# Mutating a nanobody against a bacterial DUF1643 protein

The target is a bacterial DUF1643 domain-containing protein: MIQTAIISDCQQYRYELRRVWDDTKPLALFIGLNPSTADAETDDNTSRVCINYAKRWGYGGLLLGNLFAFRSTDQSALYTASDPVGSDNDAWLRRLQAEAAIVICAWSATGSYRNRDKAVLGFLHNPHCLTKLKSGYPGHPLYKSADLQPVPYER

The starting binder is a nanobody, numbered sequentially along its chain: EVQLVESGGGVVQPGRSLRLSCAASGFTLSLYDMHWVRQAPGKGLEWIGNIVFGGITDYNPSLKSLVTISRDDSTNTLYLQMNSLRAEDTAIYYCARAEGSFSDLAYWGKGTLVTVSS

Every structure and binding outcome here is a prediction from modelled complexes, not a measurement.

1. Would Glu99Ser, in the binder's CDR3 loop, be considered an affinity-maturing change? Yes, it is predicted to mature affinity. Glu99 rests against target Thr73, whereas Ser99 makes backbone-to-backbone hydrogen bonds with target Asp74 and Gln75. A small, neutral side chain probably lets the main chains meet, and it removes a negative charge near the target's aspartate. This variant becomes the template, the design on which further mutations are made.

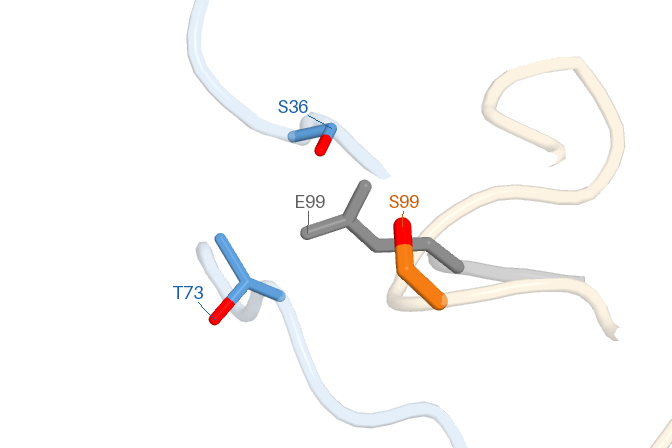
Glu99Ser, with the old side chain in gray, the new one in orange, and target Ser36 and Thr73 in blue. Only one of the repeated predictions is pictured each time, with dashes for its possible hydrogen bonds; only those that persist from model to model count as bonds in the text.

2. Does Asp33His with Phe102Gly strengthen how the binder holds onto the target? No, predicted binding gets far weaker. In the template, Asp33 in CDR1 hydrogen-bonds to target Gln75 and Thr110, while Phe102 in CDR3 lies against target Ser108 and His140. The variant cannot be placed reliably on the target, so its contacts are unknown. Changing a polar anchor and removing an aromatic ring could each be costly, and this round cannot separate them. The template stays.

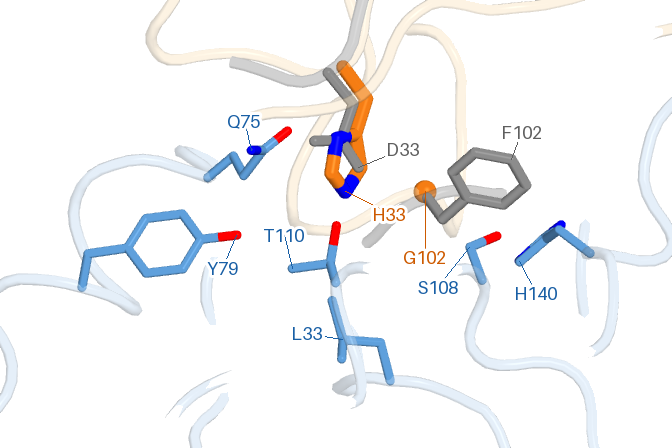
Asp33His and Phe102Gly, with target Gln75, Ser108, Thr110 and His140.

3. What are Tyr32Ser and Ala98Lys together likely to do to binding? They are predicted to diminish it greatly, so neither is kept. Binder Tyr32 covers target Asp74, Gln75 and Ser76, hydrogen-bonding to Asp74 and Ser76, while the shorter serine makes no lasting contact. Binder position 98 only grazes target Gln75 as either residue. Elsewhere, binder Arg97 gains a salt bridge to target Asp74, but binder Asp33 loses its backbone bond to target Gln75, and binder Phe102 leaves target His140. Losing the tyrosine is a plausible cause, though the lysine may also disturb CDR3.

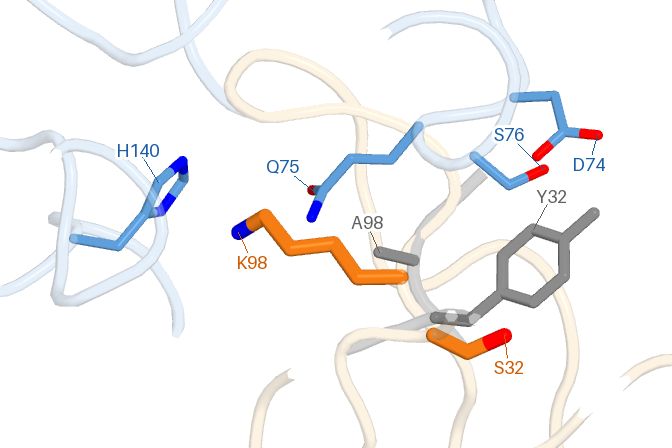
Tyr32Ser and Ala98Lys, with target Asp74, Gln75, Ser76 and His140.

4. Is the variant with Tyr59Thr and Ser101Lys predicted to strengthen or weaken binding? Neither; predicted binding stays about the same. Binder position 59 remains at the fringe, near target Leu133. Binder Ser101 touches target Ser36, and the longer lysine also reaches target Pro35 and Thr46. The extra contact brings no evident net benefit, and the template is unchanged.

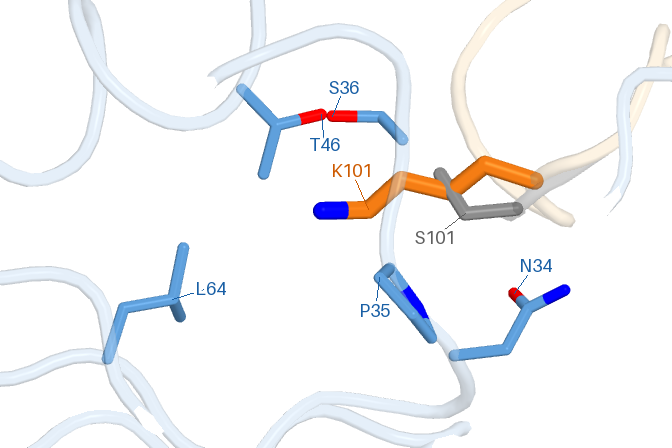
Ser101Lys, with target Pro35, Ser36 and Thr46.

5. Do Val52Arg and Gly100Ser strengthen binding to the target? No, computed binding gets much weaker, and both are dropped. Val52 in CDR2 sits against target Ala109; arginine keeps that contact, bonds to the alanine's backbone and reaches target Thr110. Ser100 trades the glycine's backbone bond with target Thr73 for bonds to target Asn34 and Ser72. Meanwhile, binder Tyr32 and Trp47 lose hydrogen bonds to target Ser76 and His140, respectively, and binder Ile56 comes away from target Ala109. The larger side chains seem to make new contacts at the expense of established ones.

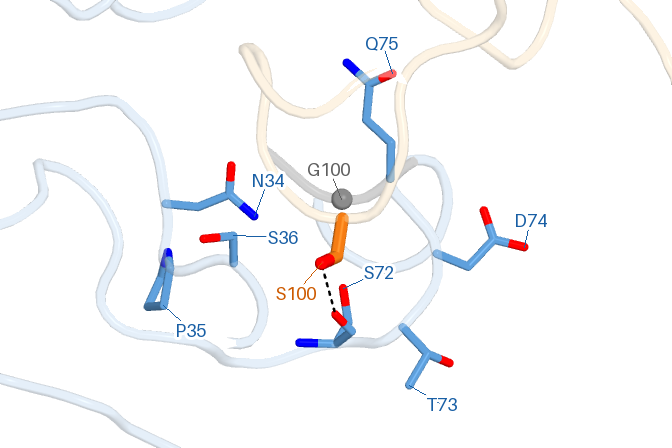
Gly100Ser, with target Asn34, Ser72 and Thr73.

6. Imagine a binder that differs from the template only by Ser101Thr and Ser103Asp. How would its affinity compare? Its predicted affinity is lower, so the template stands. Threonine shifts the contact at binder position 101 from target Ser36 to Asn34 and Pro35. Binder Ser103 hydrogen-bonds to target Thr46; aspartate does too, but puts its negative charge close to target Asp44. Repulsion is a reasonable explanation, although the threonine may contribute.

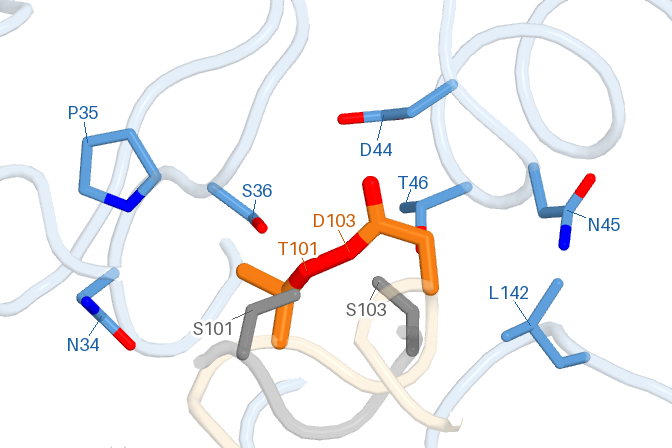
Ser101Thr and Ser103Asp, with target Asn34, Pro35, Asp44 and Thr46.

7. Would Thr28Asn count as an affinity-maturing mutation? No, predicted affinity stays flat. Neither residue at this CDR1 position makes a persistent contact with the target, so exchanging one small polar side chain for another probably leaves the interface alone. The template keeps Thr28.

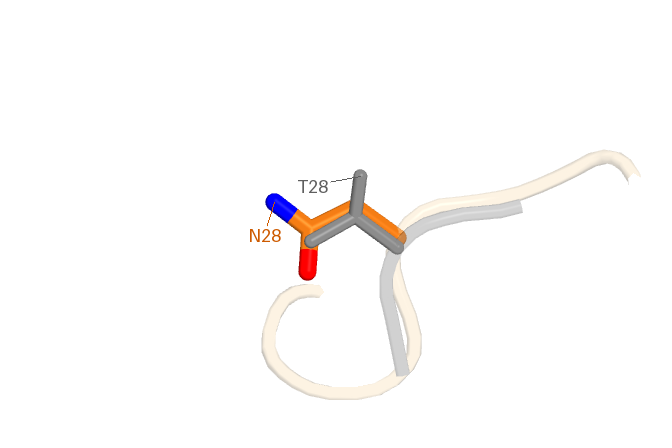
Thr28Asn, with no target residue close enough to be drawn.

8. Does Ser99Glu with Ser103Gly strengthen the binder's hold on the target? No, modelled binding gets weaker. Restoring Glu99 gives up the backbone bonds to target Asp74 and Gln75 for the earlier contact with target Thr73. Gly103 bonds to target Thr46 through its backbone, but lacks the serine's packing against that residue and target Leu142. Round 1 suggests that the glutamate could explain the decline, leaving the glycine's share unknown. Both serines stay.

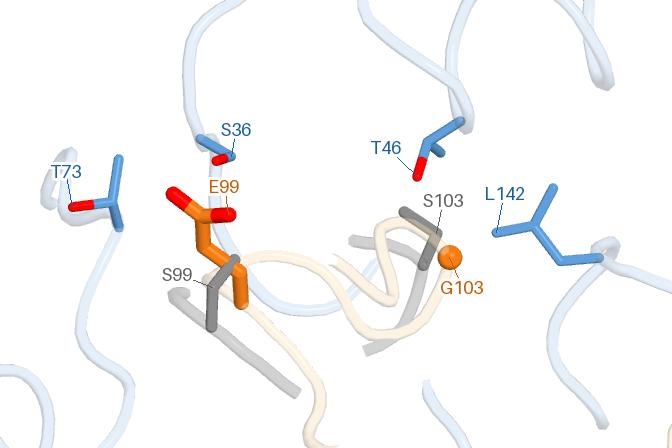
Ser99Glu and Ser103Gly, with target Thr46, Thr73 and Leu142.

9. What are Ile56Tyr and Ser103Leu likely to do to binding? They are expected to diminish it sharply, and the template is retained. Binder position 56 touches target Ala109 as either residue. Leu103 cannot make the serine's side-chain hydrogen bond to target Thr46 and lies against target His140 instead, while binder Trp47 loses its bond to that histidine. The leucine may be intruding there, but the bulkier tyrosine could also be responsible.

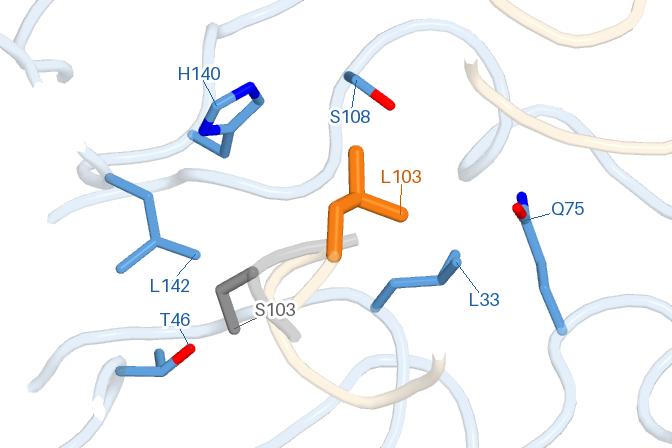
Ser103Leu, with target Thr46, His140 and Leu142.

10. Is the variant with Phe53Val and Gly54Ile predicted to strengthen or weaken binding? It is predicted to strengthen it, and both CDR2 mutations enter the template. Valine preserves the phenylalanine's contact with target Tyr79, so an aromatic ring appears unnecessary there. Ile54 brushes target Ser112, where glycine had no stable contact. Binder Ser103 also stops packing against target Thr46 and Leu142. These contacts do not readily explain the gain, and neither mutation can be credited alone.

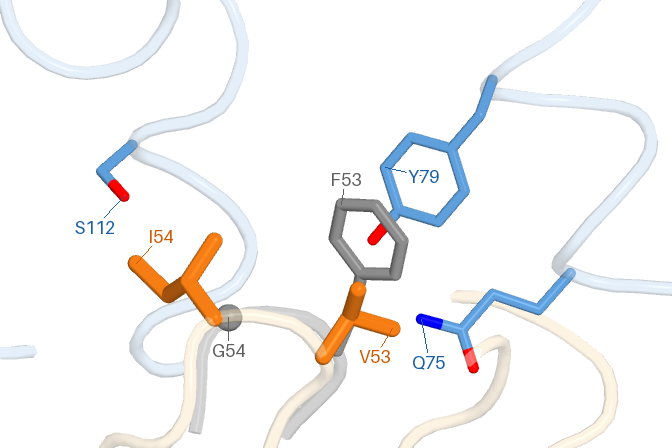
Phe53Val and Gly54Ile, with target Gln75, Tyr79 and Ser112.

11. Do Ile56Leu and Asp58Leu strengthen binding to the target? No, predicted binding gets far weaker, and neither is carried forward. In the template, Ile56 meets target Ala109, while Asp58 lies against target Leu133 and hydrogen-bonds to the backbone of target Lys134 and Ser135, as well as that serine's side chain. Modelling finds no dependable arrangement for the variant complex. A leucine side chain cannot accept hydrogen bonds, making the loss of Asp58 the likelier cause, though it is not tested alone.

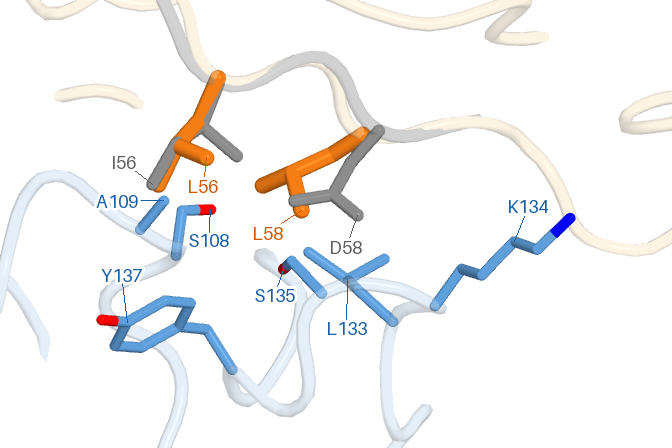
Ile56Leu and Asp58Leu laid onto the template's pose, with target Ala109, Leu133, Lys134 and Ser135.

12. Imagine the template with only Ser99Ala and Gly100Phe added. How would its affinity compare? It is predicted to be lower, so both mutations are set aside. Ala99 loses the backbone bonds to target Asp74 and Gln75 and rests on target Thr73, as glutamate did. Gly100 only skims target Asn34 in this template, whereas phenylalanine presses against target Leu33, Asn34, Gln75 and Leu78. The loop's fit may depend on the serine's hydroxyl, the glycine's flexibility or both, and the added packing does not appear to compensate.

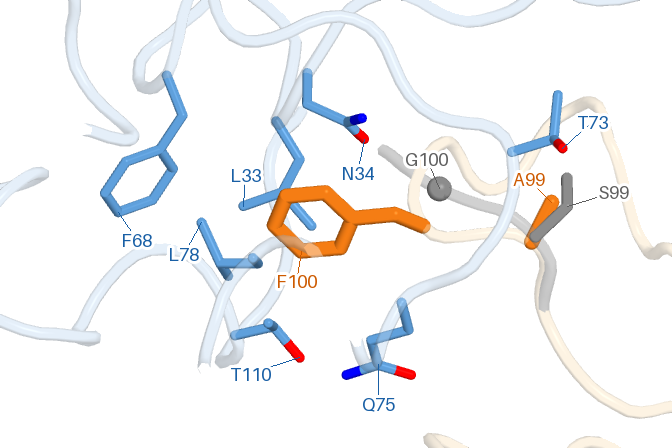
Ser99Ala and Gly100Phe, with target Leu33, Asn34, Thr73, Gln75 and Leu78.

13. Would Tyr59Gln with Ala106Gly be considered an affinity-maturing change? Yes, computed affinity improves, and the pair joins the template. Binder position 59 makes only glancing contact with target Leu133 before and after, and binder position 106 has no consistent contact either way. Elsewhere, binder Phe102 gains packing against target Trp107. An indirect effect on the shape of CDR3 is possible, but the mutated residues' own contacts do not explain the result.

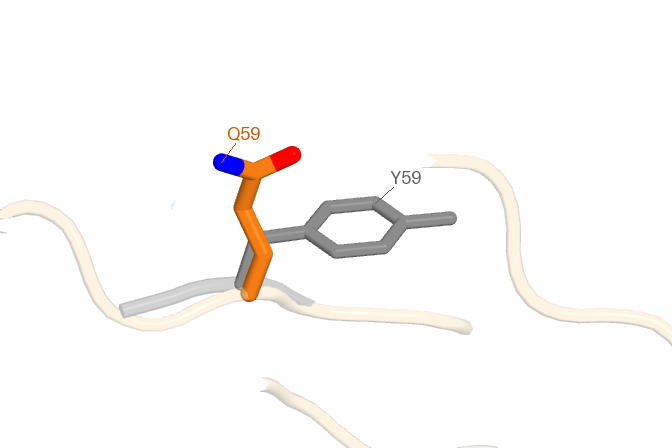
Tyr59Gln, with no target residue near enough to be shown.

14. Does Val52Asp strengthen how the binder holds onto the target? No, predicted binding gets much weaker. Valine fits against the methyl group of target Ala109, whereas aspartate scarcely reaches target Ala109 and Thr110. Binder Phe102 also loses its contact with target Trp107. This single mutation suggests that the site suits a compact nonpolar residue, since a charged group is costly to take out of water. The Val52Arg variant in round 5 fits that reading, and Val52 stays.

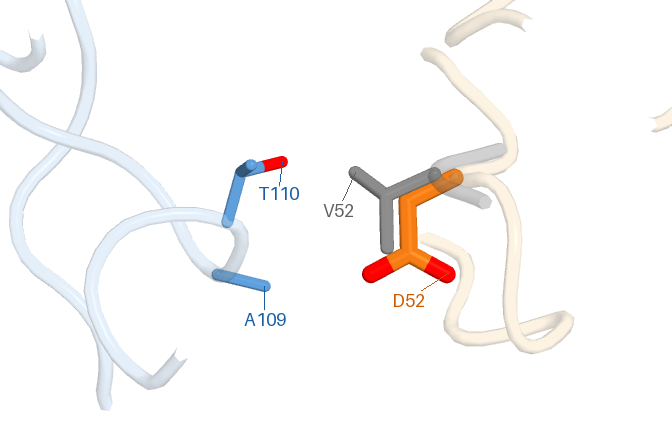
Val52Asp, with target Ala109 and Thr110.

15. What is Val53His likely to do to binding? Likely nothing, according to the prediction. Histidine lies against target Tyr79, as valine and phenylalanine do at this position. The contact seems to tolerate differences in size and polarity, and the template keeps Val53.

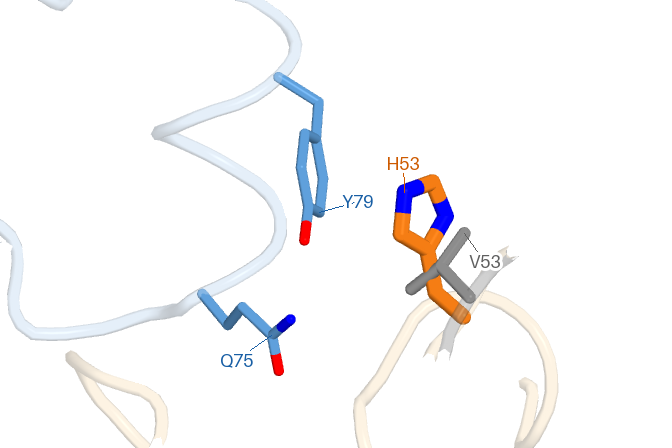
Val53His, with target Gln75 and Tyr79.

16. Is the Phe102Tyr variant predicted to strengthen or weaken binding? Neither; predicted binding is roughly unchanged. Phe102 nestles among target Gly32, Leu33, Trp107, Ser108 and His140. Tyrosine adds a hydrogen bond to the backbone of target Ala106 but retains packing only with target Ser108 and His140. The new bond and the lost packing may cancel, and Phe102 remains.

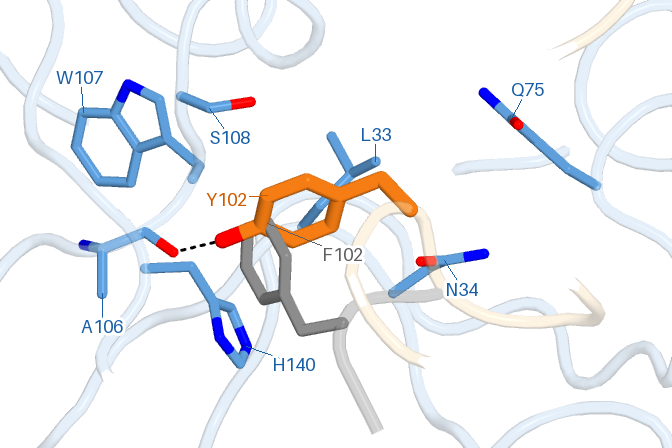
Phe102Tyr, with the template laid onto the variant's pose, beside target Leu33, Ala106, Trp107, Ser108 and His140.

The best design is the template from round 13, which carries Phe53Val, Gly54Ile, Tyr59Gln, Glu99Ser and Ala106Gly. It is predicted to bind far better than the starting nanobody, and its interface is modelled with confidence.

Its sequence is: EVQLVESGGGVVQPGRSLRLSCAASGFTLSLYDMHWVRQAPGKGLEWIGNIVVIGITDQNPSLKSLVTISRDDSTNTLYLQMNSLRAEDTAIYYCARASGSFSDLGYWGKGTLVTVSS

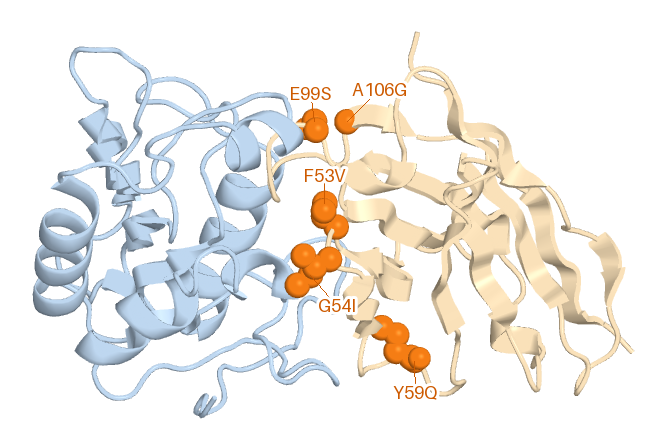
The whole final complex, with the target in pale blue, the binder in pale orange and the side chains that differ from the start as orange spheres.

The predictions favor a binder that keeps its polar anchors: Tyr32 against target Asp74 to Ser76, Asp33 bonded to target Gln75 and Thr110, and Asp58 bonded to target Lys134 and Ser135. Each is replaced only alongside another mutation, but all those variants fare far worse.

For packing, they favor a compact nonpolar residue at binder position 52, which meets target Ala109 together with binder Ile56, and an aromatic ring at binder position 102 beside target Ser108 and His140. Binder position 53 is more permissive, accepting valine or histidine against target Tyr79. The binder's framework also takes part, although no round tests it: Leu45, Trp47 and Trp108 join Leu105 of CDR3 around target Tyr143.

In CDR3, the predictions favor Ser99 and Gly100, small residues whose backbones pair with target Gln75 and Thr73. They argue against glutamate at binder position 99 and charge at 52. Less certainly, because the evidence comes from paired mutations, they also argue against enlarging binder position 100, and against leucine or an acid at 103, where an acid sits close to target Asp44. Preserving these established contacts generally serves predicted binding better than reaching for new ones with larger side chains.